# Designing an antibody Fv against PyrR

The target is the bifunctional protein PyrR from Chrysiogenaceae.

Target sequence: MREIMSARDVDHALTRVASQIIEKHKDISATMVVGLRTRGEHLGRRLVEKLKQMTGHEVPFGVMDSTLYRDDLSMAQSAPVLKGPLAAFDFDGKKVIIVDDVLYTARTIRSALYCVMDQGRPALVEIFVLIDRGHNELPLYAEYVGMKVPTFRDERVKVCLQEIDDEDRVYILQSKDGE

Starting Fv, with heavy and light chains each numbered sequentially: VH: QVQLVQSGAEVKKPGASVKVSCKASGYTFTDYNISWVRQAPGQGLEWMGVIKANGKTRYAQKLQGRVTMTTDTSTSTAYMELRSLRSDDTAVYYCARREMGTMDVWGQGTTVTVSS VL: DIQMTQSPSSLSASVGDRVTITCRASEDVDNDHSWYQQKPGKAPKLLIYANEFLETGVPSRFSGSGSGTDFTLTISSLQPEDFATYYCQQNIRGHTFGQGTKLEIK

Folding the sequences together gives this model.
Amino acid sequence: MREIMSARDVDHALTRVASQIIEKHKDISATMVVGLRTRGEHLGRRLVEKLKQMTGHEVPFGVMDSTLYRDDLSMAQSAPVLKGPLAAFDFDGKKVIIVDDVLYTARTIRSALYCVMDQGRPALVEIFVLIDRGHNELPLYAEYVGMKVPTFRDERVKVCLQEIDDEDRVYILQSKDGE
Amino acid sequence: QVQLVQSGAEVKKPGASVKVSCKASGYTFTDYNISWVRQAPGQGLEWMGVIKANGKTRYAQKLQGRVTMTTDTSTSTAYMELRSLRSDDTAVYYCARREMGTMDVWGQGTTVTVSS
Amino acid sequence: DIQMTQSPSSLSASVGDRVTITCRASEDVDNDHSWYQQKPGKAPKLLIYANEFLETGVPSRFSGSGSGTDFTLTISSLQPEDFATYYCQQNIRGHTFGQGTKLEIK
Repeated sequence: MREIMSARDVDHALTRVASQIIEKHKDISATMVVGLRTRGEHLGRRLVEKLKQMTGHEVPFGVMDSTLYRDDLSMAQSAPVLKGPLAAFDFDGKKVIIVDDVLYTARTIRSALYCVMDQGRPALVEIFVLIDRGHNELPLYAEYVGMKVPTFRDERVKVCLQEIDDEDRVYILQSKDGE
Repeated sequence: QVQLVQSGAEVKKPGASVKVSCKASGYTFTDYNISWVRQAPGQGLEWMGVIKANGKTRYAQKLQGRVTMTTDTSTSTAYMELRSLRSDDTAVYYCARREMGTMDVWGQGTTVTVSS
Repeated sequence: DIQMTQSPSSLSASVGDRVTITCRASEDVDNDHSWYQQKPGKAPKLLIYANEFLETGVPSRFSGSGSGTDFTLTISSLQPEDFATYYCQQNIRGHTFGQGTKLEIK
């Protein structure tokens, strides 16, 4: 395995992305953040906190649990679960930022985008991922990226966050032989 | 060579406290978290908690209020203290280095016996 | 807490056999799952992390598979040194171990 982001790098990436959002949105009062469970939720909460620290505005935050929704096995049995106050999902006319930890084939992001568009009529939808590892199978990409890291298909990116993993670090994983 | 060396076996009476040490070598101590895991005789593994490199701790809910984990960075040593000991606290206590939420390097274990 | 249930609790097998041990989580743990081996009187040893990646020094006859709630450890051709107790672990919400699977010589 190989470390590609330290705790400082993760924090710096979140600060940079918060600044990019502020510059692009200009008026943060119409911005909303939706974090994808599990690690996108924690990245999303941190992003909202940085936006609050930098602008004084409390950006609405909701959580989307899409683990019950699988687009690679034909018809899903249930819609993604939405968690948070009702106002965090009032998307009409809003600038919605979907947050996840890793962008790979873009299939998870497509499912999240579908759910957002099913809930309302946002003015725009943007995607933030901490890591873009390449290998998009759909014409979707993230507007905000912490780090773009080309990877082989047999590698896996692991994002570790203090809230779950008791550390902030990002790794590239490969199997190690026992010889 | 990465290594965790624990303090020796302890015999305690119910109501007492025990403090187990775990000295690290072969790596930068402040770069990794330390978890503590115990194993009662003939039983499985029970996660007790973690002490992070920044000194913050997270404990298993069952042990909240009875356990304290600390470190001494100048000696590269982690400590686990368990208070108000009961007979069901008799176990082997392990420290382990954390990486990505797993425990990749383990100490040799410290047997703690609680008997009246 | 997420409960981890291993199956079977014990297993007898011969050298050369293919062995499969399963672990079921009470909630989705994604790929935040690991396997440990423990021999009598010894500390546990990490075998597999992030569900499918072998730790350094672990023979390739060991493999991990599954995701979400159902996980499998497979030993493709059992060796004499593989007789031990095996534990699964989740590490997404707290840390819980399975109850263990004792693998004995037949």

All structures and binding outcomes here are computed predictions, and none has been measured.

## The light chain near target T38

Q: Real talk, is light R93->Y bad news for binding?

A: No, good news: predicted binding rises, and the substitution is kept. In CDR-L3, R93 sits near the like charge of target R37. Tyrosine packs against target T38, H42 and I164 and hydrogen-bonds to H42, probably trading repulsion for a useful fit.

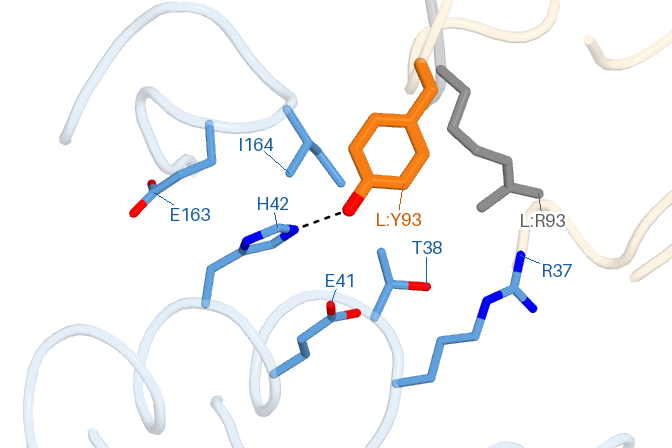
Light R93->Y near target R37, T38, H42 and I164, with the old side chain gray, the new one orange and target residues blue. The close-ups each come from a single predicted structure, whose polar contacts are dashed; the text counts only contacts that most of the models share.

Q: True or false: the light D30->E + I92->L variant binds less tightly than the best design so far.

A: False; it is predicted to bind more tightly, and both substitutions stay. In CDR-L1, the longer E30 exchanges a salt bridge with target R70 for one with R39 and hydrogen-bonds to T38. Light 92 shifts its packing from target I164 to T38, while light Y93 moves its hydrogen bonding from target H42 to R37 and T38. Either substitution could be responsible.

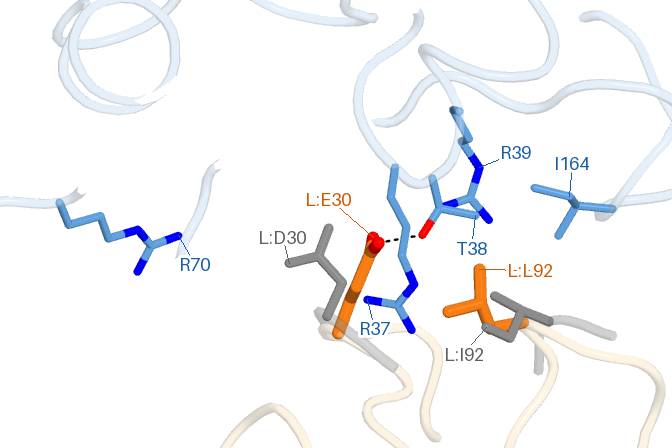
Light D30->E + I92->L beside target T38, R39, R70 and I164.

## The light chain along target R156 and K158

Q: Does light D32->E + A50->W + L54->Q strengthen the hold on the target?

A: No, modelled binding gets weaker, so the variant is dropped. E32 preserves the salt bridges to target R39 and K158, and position 54 remains peripheral. In CDR-L2, W50 packs on target R156, K158 and L173, but the backbone hydrogen bond from A50 to R156 disappears. Heavy R98, heavy M100 and light N31 also lose contacts, suggesting that the bulky ring displaces its neighbours.

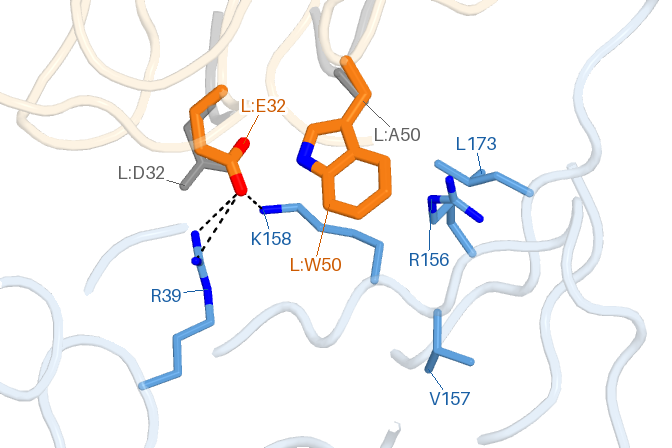
Light A50->W + D32->E with target R39, R156, K158 and L173.

Q: Is heavy R58->K + light D32->Y + light F53->S bad news for binding?

A: Yes, predicted binding suffers badly, and the variant, which has no reliable docked structure, is discarded. Heavy R58 had paired with target D166, light D32 with R39 and K158, and light F53 had covered R156 and L173 through S175. Lysine retains its position's charge, so the lost acid and ring are likelier causes.

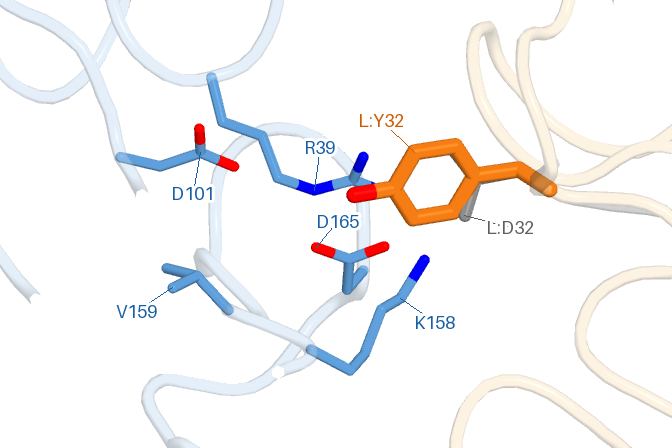
Light D32->Y, overlaid on the earlier design's pose, near target R39, K158 and D165.

Q: True or false: light F53->L + L92->A loosens binding.

A: True, predicted binding is far weaker, with no trustworthy pose, and neither substitution stays. Both shrink nonpolar side chains, one lying against target R156 and L173, the other against T38. Thinning both patches together may remove too much packing.

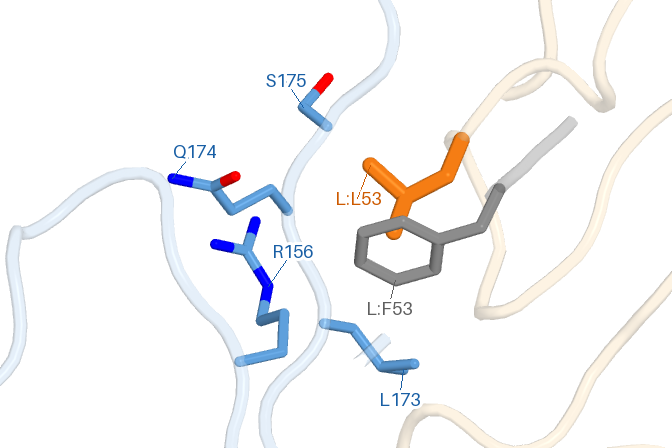
Light F53->L beside target R156, L173, Q174 and S175.

## CDR-H3 and the surrounding loops

Q: Does heavy G101->A + light D28->S tighten the grip?

A: No, computed binding stays roughly where it was, and the pair is not adopted. Heavy G101 only grazes target E167, and alanine adds a glancing touch on D165. Light 28 gives up a faint contact with target R37. Neither position seems to contribute much here.

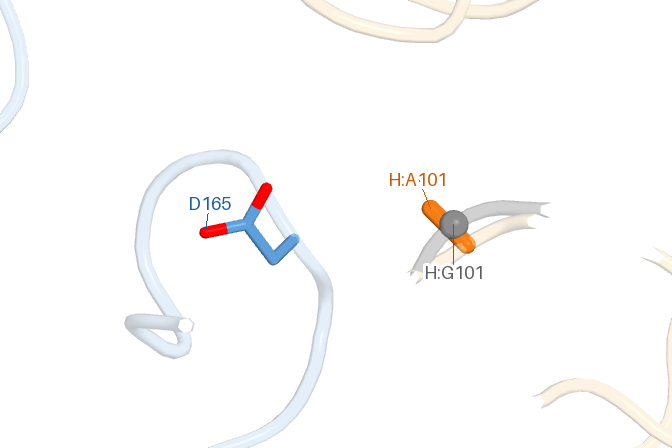
Heavy G101->A next to target D165.

Q: Real talk, does heavy G101->E + light L92->W spell trouble?

A: Yes, predicted binding falls sharply, no dependable pose emerges, and the variant is set aside. Glutamate would bring negative charge near target D165 and E167, while tryptophan may crowd T38, where leucine fits. Either could be at fault.

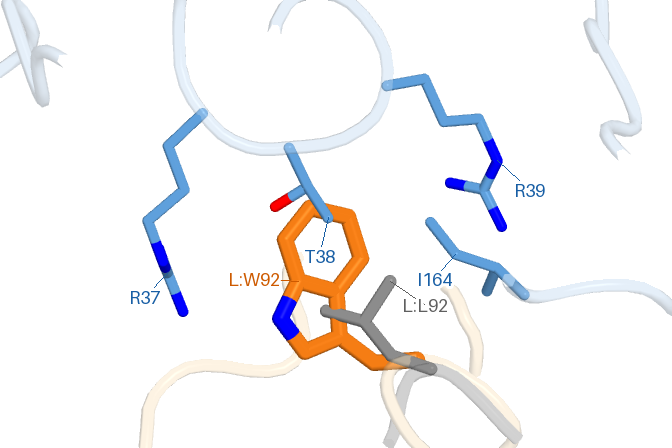
Light L92->W, overlaid on the earlier design's pose, among target R37, T38, R39 and I164.

Q: True or false: the heavy N54->D + K56->S + M100->A variant binds less tightly.

A: False; modelled binding is tighter, and this becomes the best design so far. Positions 54 and 56 in CDR-H2 make no lasting target contact before or after. In CDR-H3, A100 loses methionine's packing on target C160 and L173 but retains M1, K158, Y171 and the backbone hydrogen bond to E167. The contacts do not explain the gain.

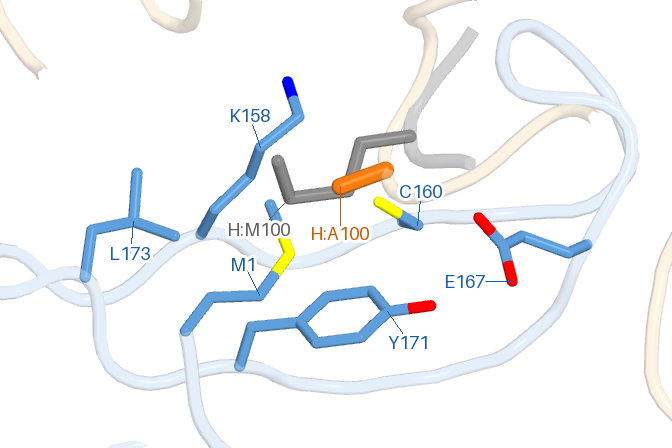
Heavy M100->A facing target M1, K158, C160, E167, Y171 and L173.

Q: Does light N31->Y strengthen binding?

A: No, predicted binding is about the same, so asparagine stays. This CDR-L1 position swaps packing on target R156 for packing on R70, and light Y93 picks up contact with R37. The exchange appears to be even.

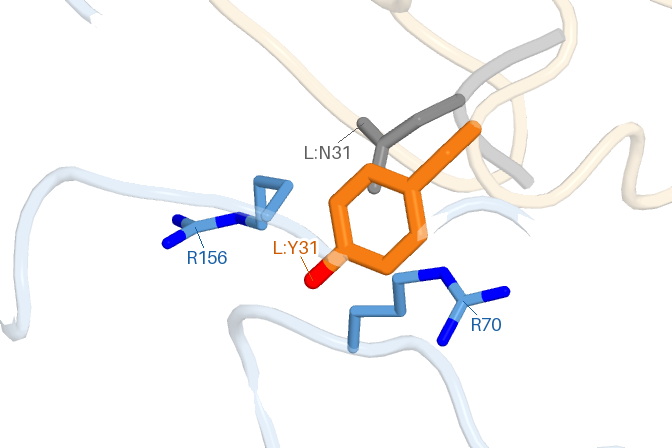
Light N31->Y with target R70 and R156.

Q: Is heavy R98->L + light N91->S bad news?

A: No, computed binding rises, and both carry forward. Heavy R98 had a salt bridge to target D166 and a hydrogen bond to the D165 backbone, whereas leucine just brushes D166. Light 91 remains marginal near target I164 and D165, and light Y93 loses its hydrogen bond to T38. These losses cannot account for the improvement, though heavy K52 and R58 may already supply enough charge around D166.

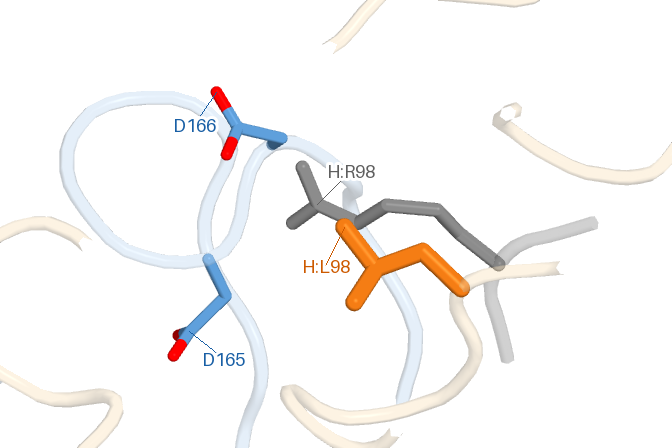
Heavy R98->L beside target D165 and D166.

## Target D166 and the flanking patches

Q: True or false: heavy R58->P + light D32->V + light L54->V weakens binding.

A: True, predicted binding is much weaker, with no credible pose, and the variant is abandoned. Heavy 58 can no longer form a salt bridge with target D166, nor light 32 with R39 and K158. Light L54 had only skimmed target S175 and K176, so the missing charges, or backbone strain from proline, seem more plausible causes.

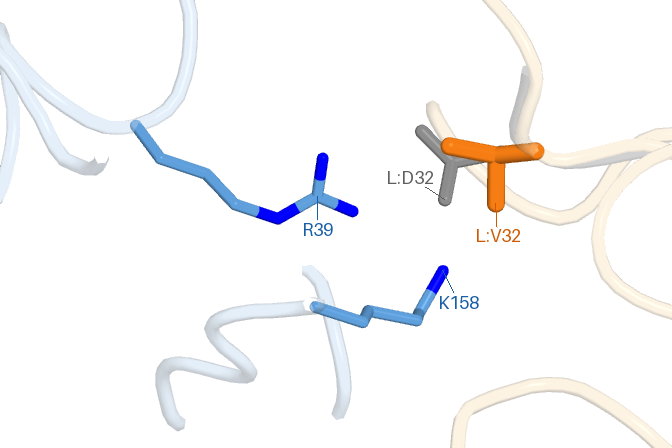
Light D32->V, overlaid on the earlier design's pose, facing target R39 and K158.

Q: Does light D28->P + F53->L + S91->T improve the hold?

A: No, modelled binding gets weaker, and none is kept. Proline removes the salt bridge that D28 makes with target R70 in the best design so far. L53 touches target L173 and S175 but loses the ring's packing on R156 and Q174, while T91 makes only faint contacts. Both variants containing L53 fare worse, which hints that the ring matters without isolating it.

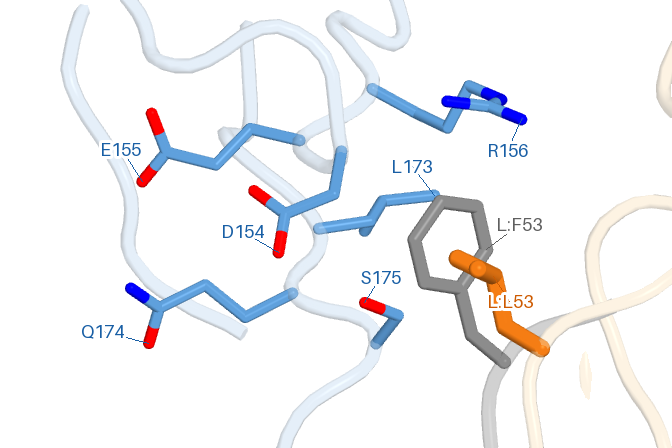
Light F53->L against target R156, L173, Q174 and S175.

Q: Real talk, is heavy N33->P + heavy E99->I + light H95->R bad for binding?

A: No, predicted binding improves, and all three are adopted. In CDR-H1, P33 packs on target D166 in place of a hydrogen bond to its backbone. Heavy I99 keeps the contacts with target M1 and Y171, where a nonpolar side chain plausibly suits better than an acid. Light R95 turns a marginal touch on D166 into a salt bridge, and heavy Y32 gains packing on target R169. The credit cannot be divided.

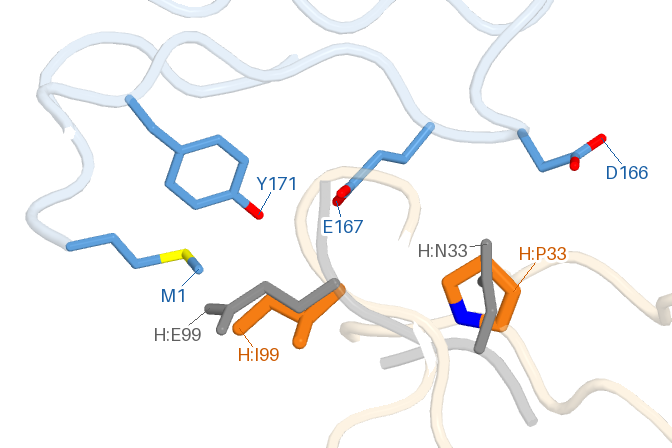
Heavy E99->I + N33->P with target M1, D166, E167 and Y171.

Q: True or false: the heavy K52->T + light E30->P variant binds less tightly.

A: True, it is predicted to bind less tightly and is dropped. Heavy K52 forms a salt bridge with target D166 and hydrogen-bonds to the Q162 backbone; the short threonine scarcely reaches either. Light P30 loses the links to target T38 and R39. Heavy R58 gains contacts with target E163 and D166, apparently too little to compensate.

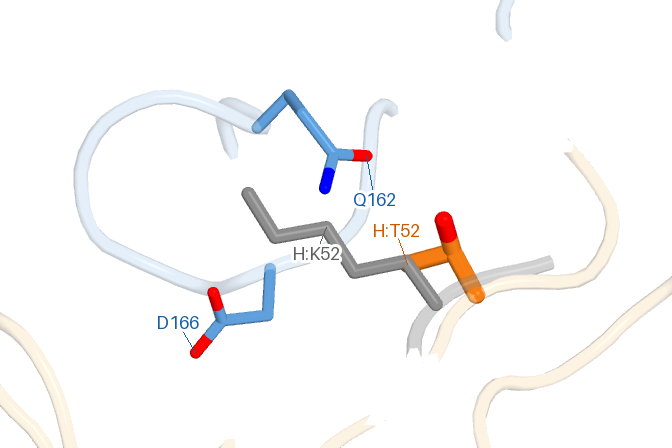
Heavy K52->T near target Q162 and D166.

Q: Does heavy I99->L + light D32->V + light S91->L strengthen binding?

A: No, computed binding gets far weaker, without a convincing pose, and the variant is rejected. L99 is a conservative change at the contact with target M1 and Y171, while L91 may crowd target I164. Valine again removes the acid facing target R39 and K158, a recurring suspect, although light D32 is never changed alone.

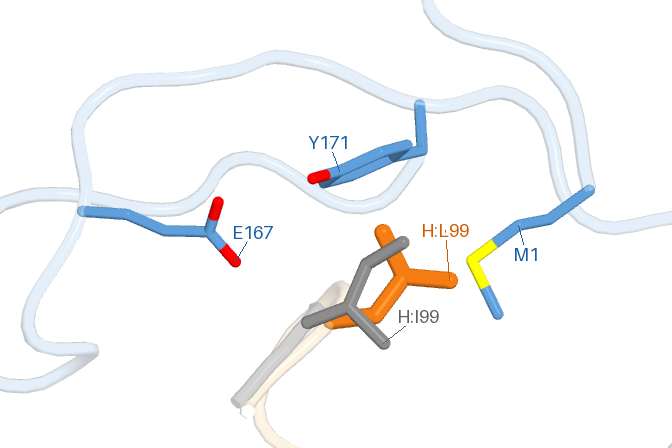
Heavy I99->L beside target M1, E167 and Y171.

## What the target wants

The best design overall, predicted to bind far better than the start, carries heavy N33->P + N54->D + K56->S + R98->L + E99->I + M100->A and light D30->E + N91->S + I92->L + R93->Y + H95->R.

Its sequence: VH: QVQLVQSGAEVKKPGASVKVSCKASGYTFTDYPISWVRQAPGQGLEWMGVIKADGSTRYAQKLQGRVTMTTDTSTSTAYMELRSLRSDDTAVYYCARLIAGTMDVWGQGTTVTVSS VL: DIQMTQSPSSLSASVGDRVTITCRASEDVENDHSWYQQKPGKAPKLLIYANEFLETGVPSRFSGSGSGTDFTLTISSLQPEDFATYYCQQSLYGRTFGQGTKLEIK

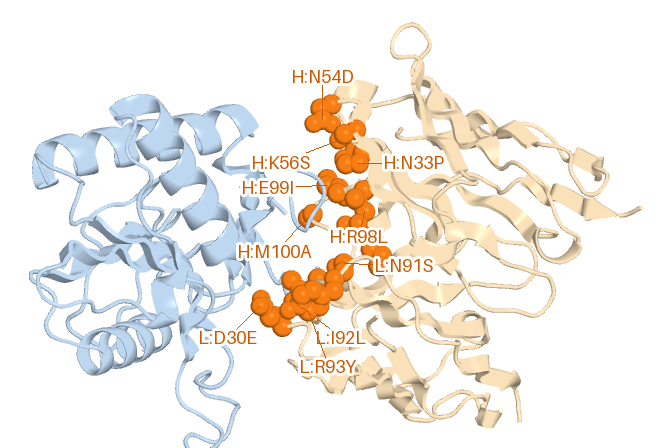
The whole final complex, with the target pale blue, the binder pale orange and side chains that differ from the start as orange spheres.

The predictions favor matching charges in two places. Target D166 takes positive partners at heavy K52, heavy R58 and light R95, with nonpolar packing from heavy P33, V50 and L98. The target's basic residues take acids: light E30 for R39, D32 for R39 and K158, and E52 for R156.

They also favor nonpolar cover: heavy I99 and A100 on target M1 and Y171, the light Y49 and F53 rings around L173, and a medium-sized light L92 on T38 and I164. Tyrosine in place of arginine at light 93 is the only gain isolated to one substitution, although its contacts do not persist in the final model.

The modelled setbacks all involve combined substitutions, so the cautions are tentative. Avoid replacing light D32 or F53, stripping charge from heavy 52, heavy 58 or light 30, adding bulk at light 50, 91 or 92, shrinking light 92 to alanine, or placing an acid at heavy 101.